Interviewer: The target is Transcriptional regulatory protein, C terminal, from Ferrithrix thermotolerans DSM 19514.

Target sequence: MNAAVATMTSAGNGPHRVDTEVLRAQDTELDLGARLLCVGARCMPLPAKEFELLFVLLAHAGQVVHREQLLAAGWTNPREVGKALEVYIPRLREKIETDPHHPTHIRTVCGIGYIFDREALGWAS

Starting minibinder: QEIRISYKEFLIAVFDFMFPLFMRIEAAKEEAKKKGKKTKKLDELAEDMFRRKARLLQEARDFKSSEELRAALEAFIADQEKAFDLILQ

Predicted structure:
Amino acid sequence: MNAAVATMTSAGNGPHRVDTEVLRAQDTELDLGARLLCVGARCMPLPAKEFELLFVLLAHAGQVVHREQLLAAGWTNPREVGKALEVYIPRLREKIETDPHHPTHIRTVCGIGYIFDREALGWAS
Amino acid sequence: QEIRISYKEFLIAVFDFMFPLFMRIEAAKEEAKKKGKKTKKLDELAEDMFRRKARLLQEARDFKSSEELRAALEAFIADQEKAFDLILQ
Repeated sequence: MNAAVATMTSAGNGPHRVDTEVLRAQDTELDLGARLLCVGARCMPLPAKEFELLFVLLAHAGQVVHREQLLAAGWTNPREVGKALEVYIPRLREKIETDPHHPTHIRTVCGIGYIFDREALGWAS
Repeated sequence: QEIRISYKEFLIAVFDFMFPLFMRIEAAKEEAKKKGKKTKKLDELAEDMFRRKARLLQEARDFKSSEELRAALEAFIADQEKAFDLILQ
């Protein structure tokens, strides 16, 4: 916790730095202040739960994020832990993937969790 | 020492803090279930923690400075840890 704050010391480009940062992987960009998702030229706002889940996935791009971490990040009521990811991950895929049934961005890692790939690995080439 | 925190770093710190705390509550709930005890207090603690996270994230959209972000983050962490300790003592 405290180490993460200390190691993220380079910040800010001029005034109003609170809402100007983005996370990027592949053709996907998430504007953190505006909660705006852009995939290539298409941009759309995200509801809170989708924003929080995508934020965690993009913040850990290239690394598998365990189901429990995604559930802890995206819920205002942990009693809804059950099948919530089975609702929200498909919604993100519909917005990000060219074909949600053959994802090249948000992949399921069976039995573990999900990963936002930093590159379109293997299957899209 | 003046250490700047960006909005991105603020969000990362909030989510990184919440995960282990959520896991500790889930573990406490499993212990209670093994003993045939109710988990109502633990459920209420979890709900309060996530409600406070949601409130913090909403308020932080209006913050103008790194100092406000850092102060809010530190207060949030301290409040959550106090609430957690009070329930699980």

Designer: All structures and binding effects here are computed predictions, not experimental measurements.

Interviewer: What happens with the binder swaps phenylalanine 17 to isoleucine and phenylalanine 50 to alanine?

Designer: Predicted affinity falls sharply, and no reliable pose emerges. Phe17 has no steady target contact, but Phe50, in the binder's second helix, rests against target Ala72, Trp75, Thr76 and Pro78. Alanine probably leaves that largely nonpolar patch uncovered.

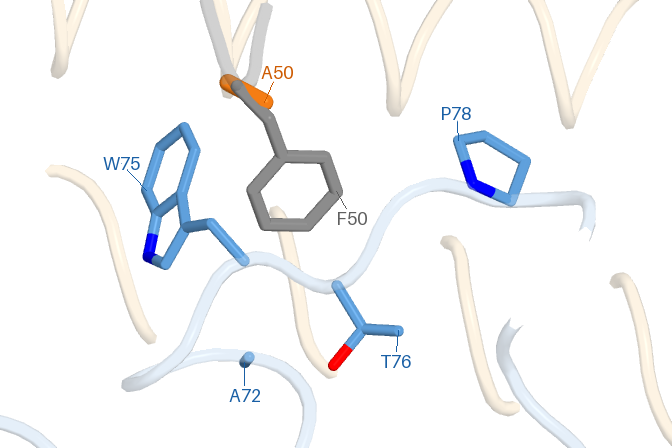
Phenylalanine 50 to alanine near target Ala72, Trp75, Thr76 and Pro78, with the old side chain gray, the new orange and target residues blue. Throughout, dashed lines are the polar contacts of just the one model drawn; the text follows the consensus of the predictions, so the two can differ.

Interviewer: And leucine 11 to arginine with lysine 53 to phenylalanine?

Designer: The modelled interface deteriorates severely, leaving the pose uncertain. Leu11, in the first helix, meets target Leu32 and Phe55, greasy neighbours for a charge. Phenylalanine cannot reproduce Lys53's salt bridge to target Glu52 or its hydrogen bond to the Ala73 backbone. Either swap could be responsible.

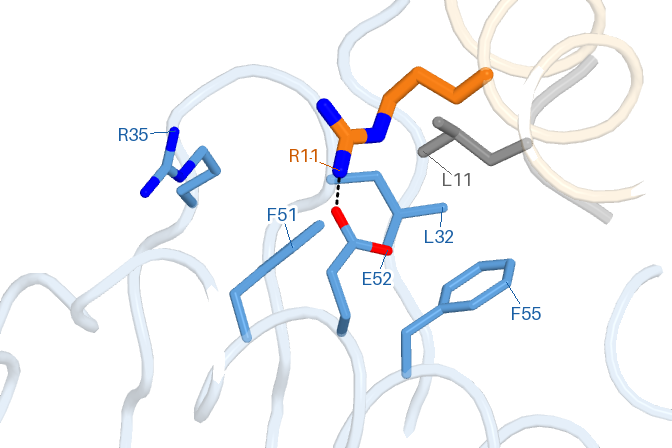
Leucine 11 to arginine near target Leu32, Phe51 and Phe55.

Interviewer: Phenylalanine 19 to leucine, phenylalanine 50 to isoleucine and serine 65 to threonine?

Designer: This mutant is predicted to bind far worse, without a dependable pose. It removes both the Phe50 ring and Phe19's ring against target Glu68 and Gln69, so the blame cannot be separated. Loop residue Ser65 has no steady contact to lose.

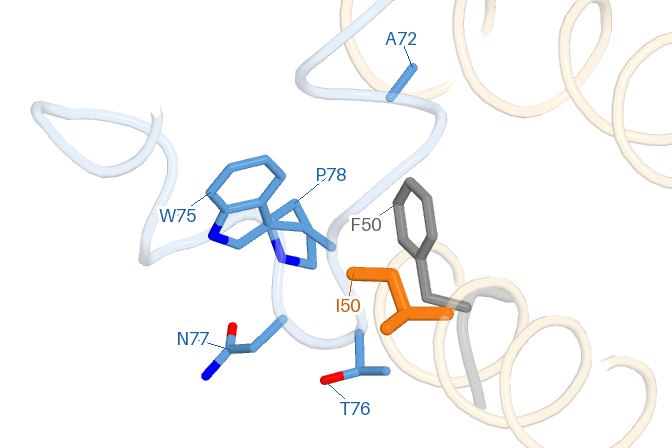
Phenylalanine 50 to isoleucine, overlaid on the earlier pose, near target Ala72, Trp75 and Pro78.

Interviewer: Tyrosine 7 to methionine with phenylalanine 19 to aspartate?

Designer: Predicted affinity falls steeply, and the binder shifts. Met7 keeps target Leu32 and trades Gly33 for Val18. Asp19 only grazes target Glu68, Gln69 and Ala72, perhaps because it is short and repelled by the glutamate. Phe50 also loses target Ala72, though new contacts form elsewhere.

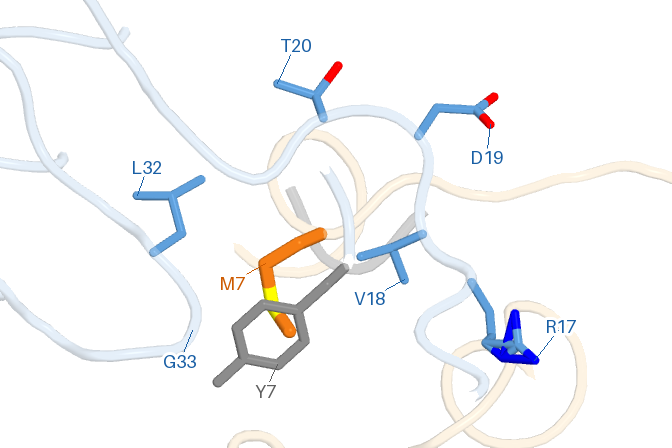
Tyrosine 7 to methionine near target Val18, Leu32 and Gly33.

Interviewer: Tyrosine 7 to leucine, isoleucine 12 to leucine and phenylalanine 22 to tyrosine?

Designer: The modelled interface improves, making this the template, the design that subsequent swaps build on. Leu7 retains target Leu32 and adds a backbone hydrogen bond to Glu21. Leu12 stays against target Phe55, while Tyr22 keeps target Ala72 and exchanges Pro78 for Val81.

In the shifted pose, Leu57's backbone hydrogen-bonds to target Arg35, while Glu47 loses its salt bridge to target Arg79 and Phe50 leaves target Pro78. These conservative swaps may refine the fit, but none earns individual credit.

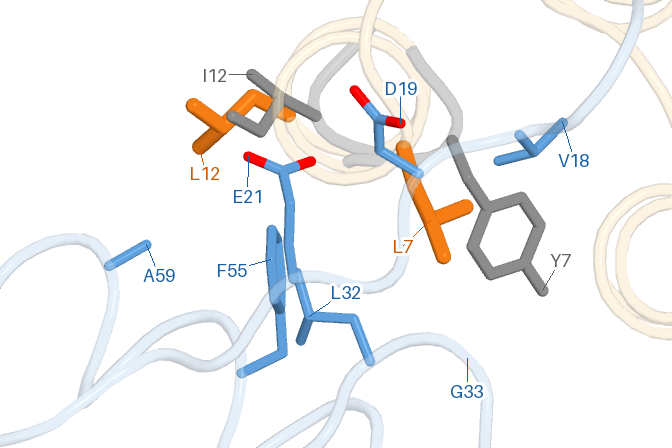
Tyrosine 7 to leucine and isoleucine 12 to leucine near target Glu21, Leu32 and Phe55.

Interviewer: Isoleucine 5 to valine, methionine 23 to tyrosine and phenylalanine 50 to leucine?

Designer: They are predicted to diminish binding greatly. Position 5 stays off the target, and Tyr23 keeps methionine's contact with target Glu68. Leu50 holds target Trp75 but trades Ala72 for Thr76. As the pose moves, Met18 reaches target Trp75 and Leu57 leaves target Glu52. Leucine may cover this patch less well than a flat ring.

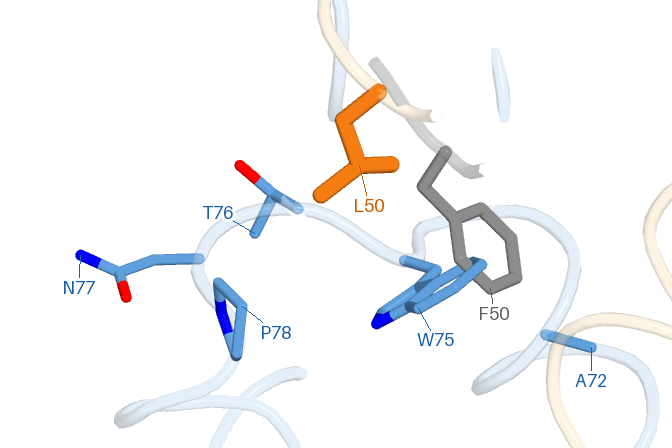
Phenylalanine 50 to leucine near target Ala72, Trp75 and Thr76.

Interviewer: Arginine 4 to valine, leucine 11 to tryptophan and aspartate 16 to histidine?

Designer: Predicted affinity falls heavily, and the placement becomes unreliable. Arg4 has no steady contact, and Asp16 merely brushes target Gln69. That makes Trp11 the likeliest suspect, possibly too bulky beside target Leu32 and Phe55.

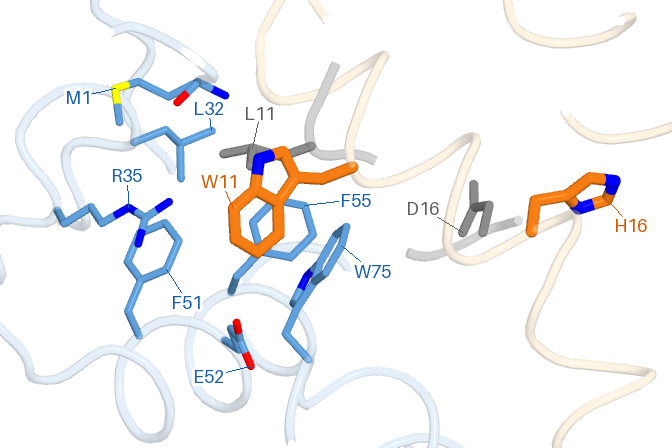
Leucine 11 to tryptophan and aspartate 16 to histidine near target Leu32, Phe51 and Phe55.

Interviewer: Lysine 29 to valine with serine 65 to glycine?

Designer: The pair is predicted to bind much worse, with no trustworthy pose. Contacts don't explain it: Lys29 makes no steady ones, and Ser65 hardly reaches target Arg17. Valine might weaken the first helix, or glycine loosen the loop.

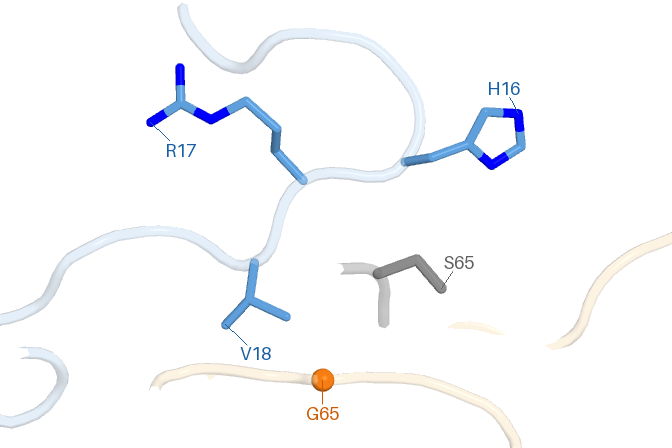
Serine 65 to glycine, overlaid on the earlier pose, near target His16, Arg17 and Val18.

Interviewer: What about leucine 7 to alanine with serine 65 to glycine?

Designer: Again the modelled interface deteriorates drastically, and the pose is unresolved. Alanine may be too short to replace Leu7 against target Leu32. Glycine 65 recurs, which casts suspicion on it without isolating it.

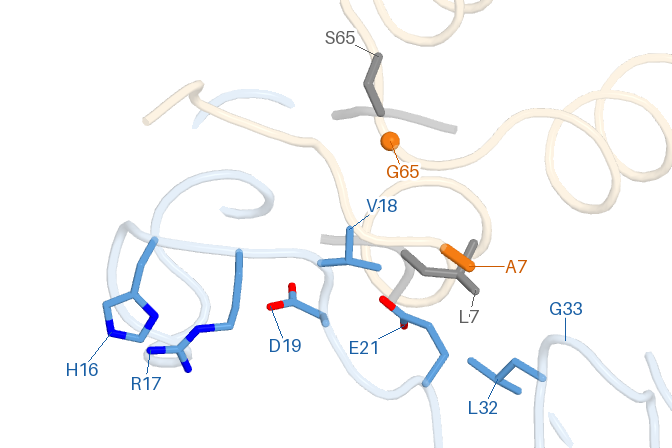
Leucine 7 to alanine and serine 65 to glycine near target Arg17, Glu21 and Leu32.

Interviewer: Glutamine 58 to aspartate with serine 65 to tyrosine?

Designer: Predicted affinity rises, and this becomes the template. Position 58 has no steady contact either way. Tyr65 lies against target Pro15 and Arg17, plausibly offering that loop a broad surface that serine lacks.

The pose adjusts too. Arg4 meets target His16, Lys8 reaches target Phe55, and Leu11 leaves target Leu32. Leu7's backbone hydrogen bond moves from target Glu21 to the Asp19 backbone.

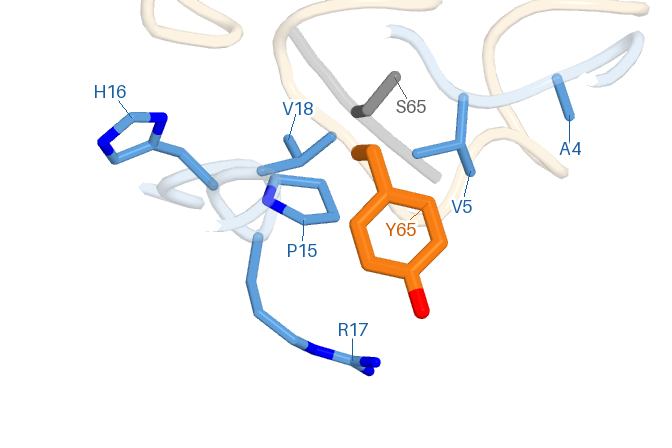
Serine 65 to tyrosine near target Pro15, His16 and Arg17.

Interviewer: Alanine 46 to leucine, phenylalanine 63 to tyrosine and glutamate 67 to isoleucine?

Designer: Predicted affinity is essentially unchanged, so the template stays. Position 46 loses target Pro78, and position 63 still just skims target Val18. In the third helix, Ile67 gives up glutamate's packing against target Met8, Pro15 and His16, along with its hydrogen bonding to His16. Those contacts may be dispensable, or something offsets their loss.

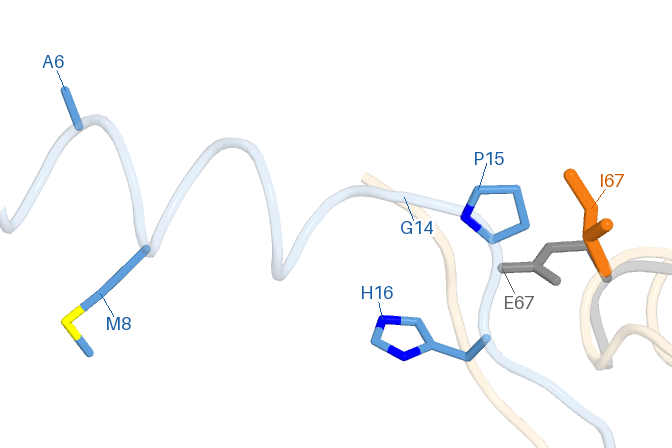
Glutamate 67 to isoleucine near target Met8, Pro15 and His16.

Interviewer: Phenylalanine 50 to leucine with leucine 69 to valine?

Designer: This is predicted to diminish binding severely, and no convincing pose remains. The ring against target Ala72 and Trp75 is gone again, while shortening Leu69 may cost its contact with target Val18.

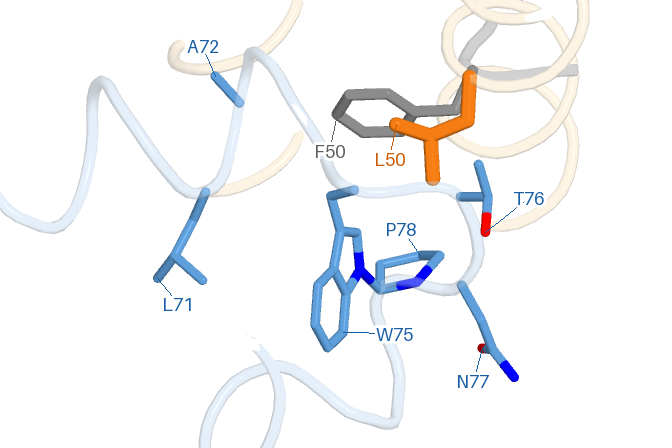
Phenylalanine 50 to leucine, overlaid on the earlier pose, near target Ala72 and Trp75.

Interviewer: Leucine 11 to aspartate, phenylalanine 15 to isoleucine and serine 66 to tyrosine?

Designer: Predicted affinity falls a long way, with the pose in doubt. Aspartate would put a charge where Leu11 now meets target Phe51 and Phe55. Isoleucine may not span Phe15's patch of target Glu52, Phe55, Val56 and Ala73. Tyrosine could crowd target His16, where Ser66 packs and forms a backbone hydrogen bond.

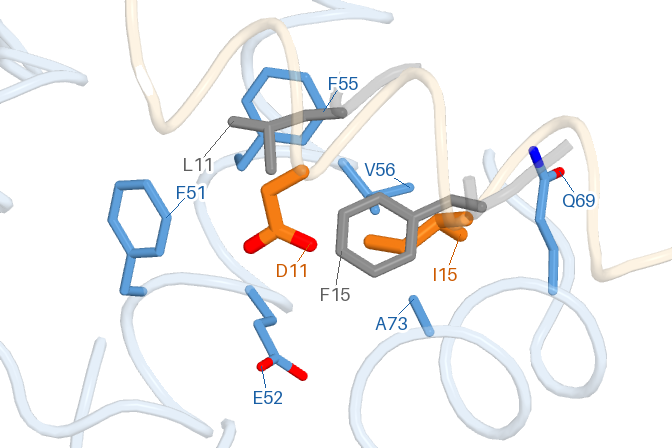
Phenylalanine 15 to isoleucine and leucine 11 to aspartate, overlaid on the earlier pose, near target Phe51, Phe55 and Val56.

Interviewer: Arginine 61 to lysine with tyrosine 65 to phenylalanine?

Designer: The mutant is predicted to bind worse, though the loss is not drastic. Arg61 lies against target Arg35 despite their like charges, whereas lysine scarcely reaches it. Phe65 keeps target Pro15 and Arg17 and adds His16 in a shifted pose. Arginine's flat end may stack usefully, or tyrosine's hydroxyl may matter.

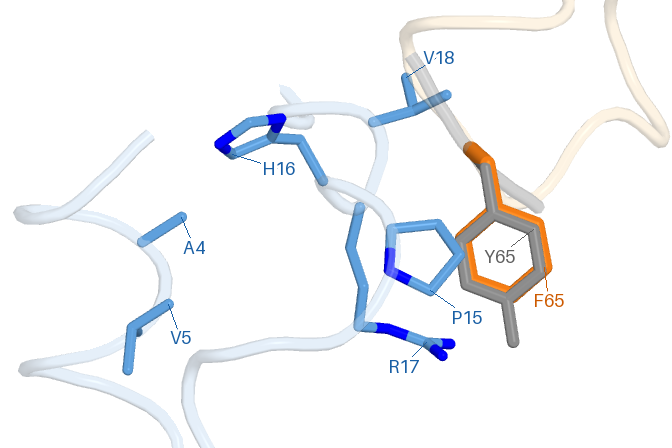
Tyrosine 65 to phenylalanine near target Pro15, His16 and Arg17.

Interviewer: Lysine 53 to phenylalanine with lysine 64 to tryptophan?

Designer: The modelled interface deteriorates badly, with no secure placement. Lys53's links to target Glu52 and Ala73 are sacrificed again. Lys64 pairs backbone to backbone with target Val18, which tryptophan could also do in principle, though its bulk might interfere.

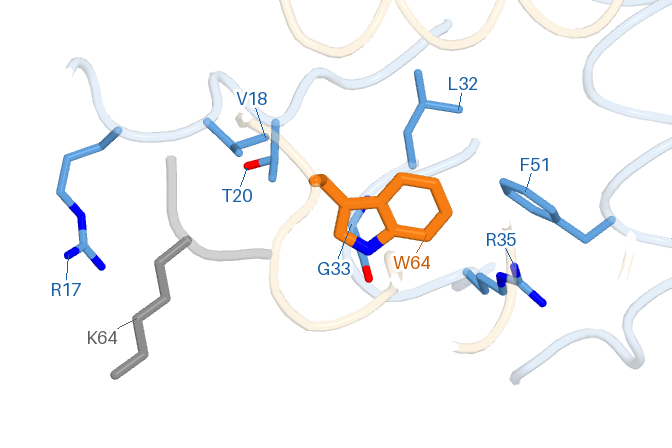
Lysine 64 to tryptophan, overlaid on the earlier pose, near target Arg17, Val18 and Thr20.

Interviewer: Leucine 11 to valine with aspartate 43 to isoleucine?

Designer: Predicted affinity falls dramatically, and the pose is unclear. Asp43 has only a glancing contact with target Pro78, so suspicion rests on Val11 beside target Phe51 and Phe55. Together with the arginine, tryptophan and aspartate mutants, this suggests the site needs leucine's shape as well as its nonpolar character.

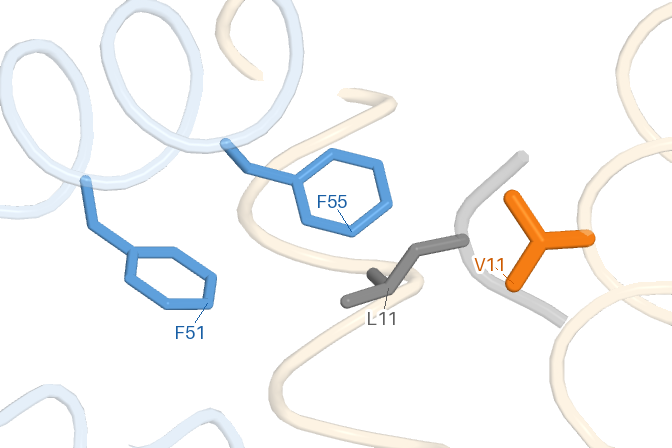
Leucine 11 to valine, overlaid on the earlier pose, near target Phe51 and Phe55.

Interviewer: Phenylalanine 19 to leucine with arginine 52 to alanine?

Designer: These swaps are predicted to boost binding, and both are kept. Leu19 preserves phenylalanine's contacts with target Glu68, Gln69 and Ala72, while Tyr22 gains packing against target Val81. Binder position 52 has no steady contact before or after, so the source of the gain is uncertain. Leu19's earlier poor showing may reflect its accompanying swaps or the different template.

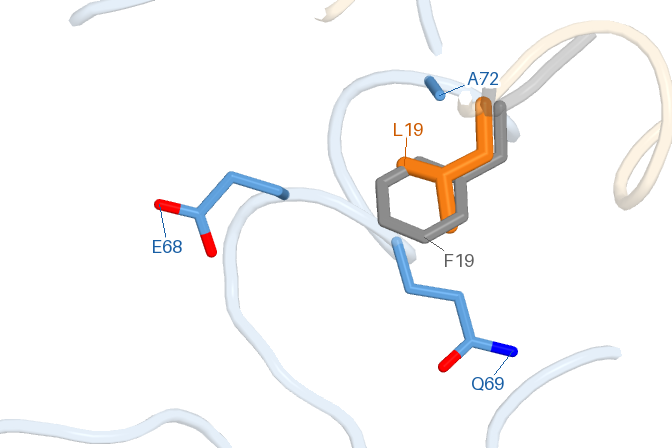
Phenylalanine 19 to leucine near target Glu68, Gln69 and Ala72.

Interviewer: Which design comes out best?

Designer: That last mutant, which is predicted to bind far better than the start and has a confidently modelled interface. It carries Leu7, Leu12, Leu19, Tyr22, Ala52, Asp58 and Tyr65.

Final sequence: QEIRISLKEFLLAVFDFMLPLYMRIEAAKEEAKKKGKKTKKLDELAEDMFRAKARLLDEARDFKYSEELRAALEAFIADQEKAFDLILQ

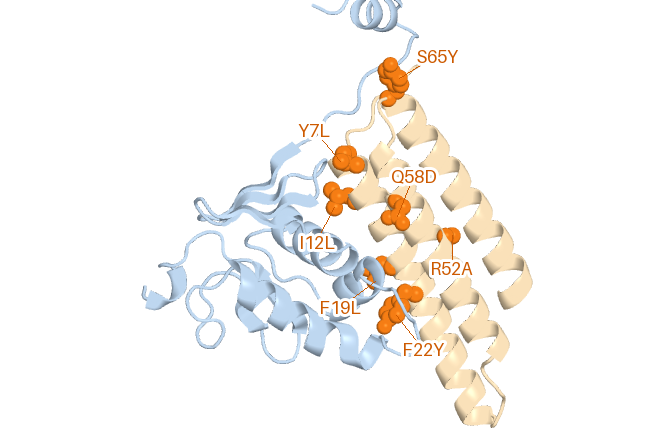
The final complex, with the target pale blue, the binder pale orange and side chains that differ from the start as orange spheres.

Interviewer: What does this target want from a binder?

Designer: The predictions favor a nonpolar face on the first helix: Leu7 against target Leu32, and Leu11, Leu12 and Phe15 around target Phe55. Further along, Leu19 and Tyr22 cover the area around target Ala72.

On the second helix, they favor Phe50's ring against target Trp75, Lys53's positive charge at target Glu52, and probably Arg61 beside target Arg35. The target's loop from Pro15 to Val18 suits an aromatic residue at binder position 65, preferably tyrosine, flanked by backbone hydrogen bonds from positions 64 and 66.

They disfavor charging or resizing Leu11, shrinking Phe50, replacing Lys53 with phenylalanine, and placing aspartate at 19 or glycine at 65. Because every mutant combines swaps, each of these preferences remains an inference.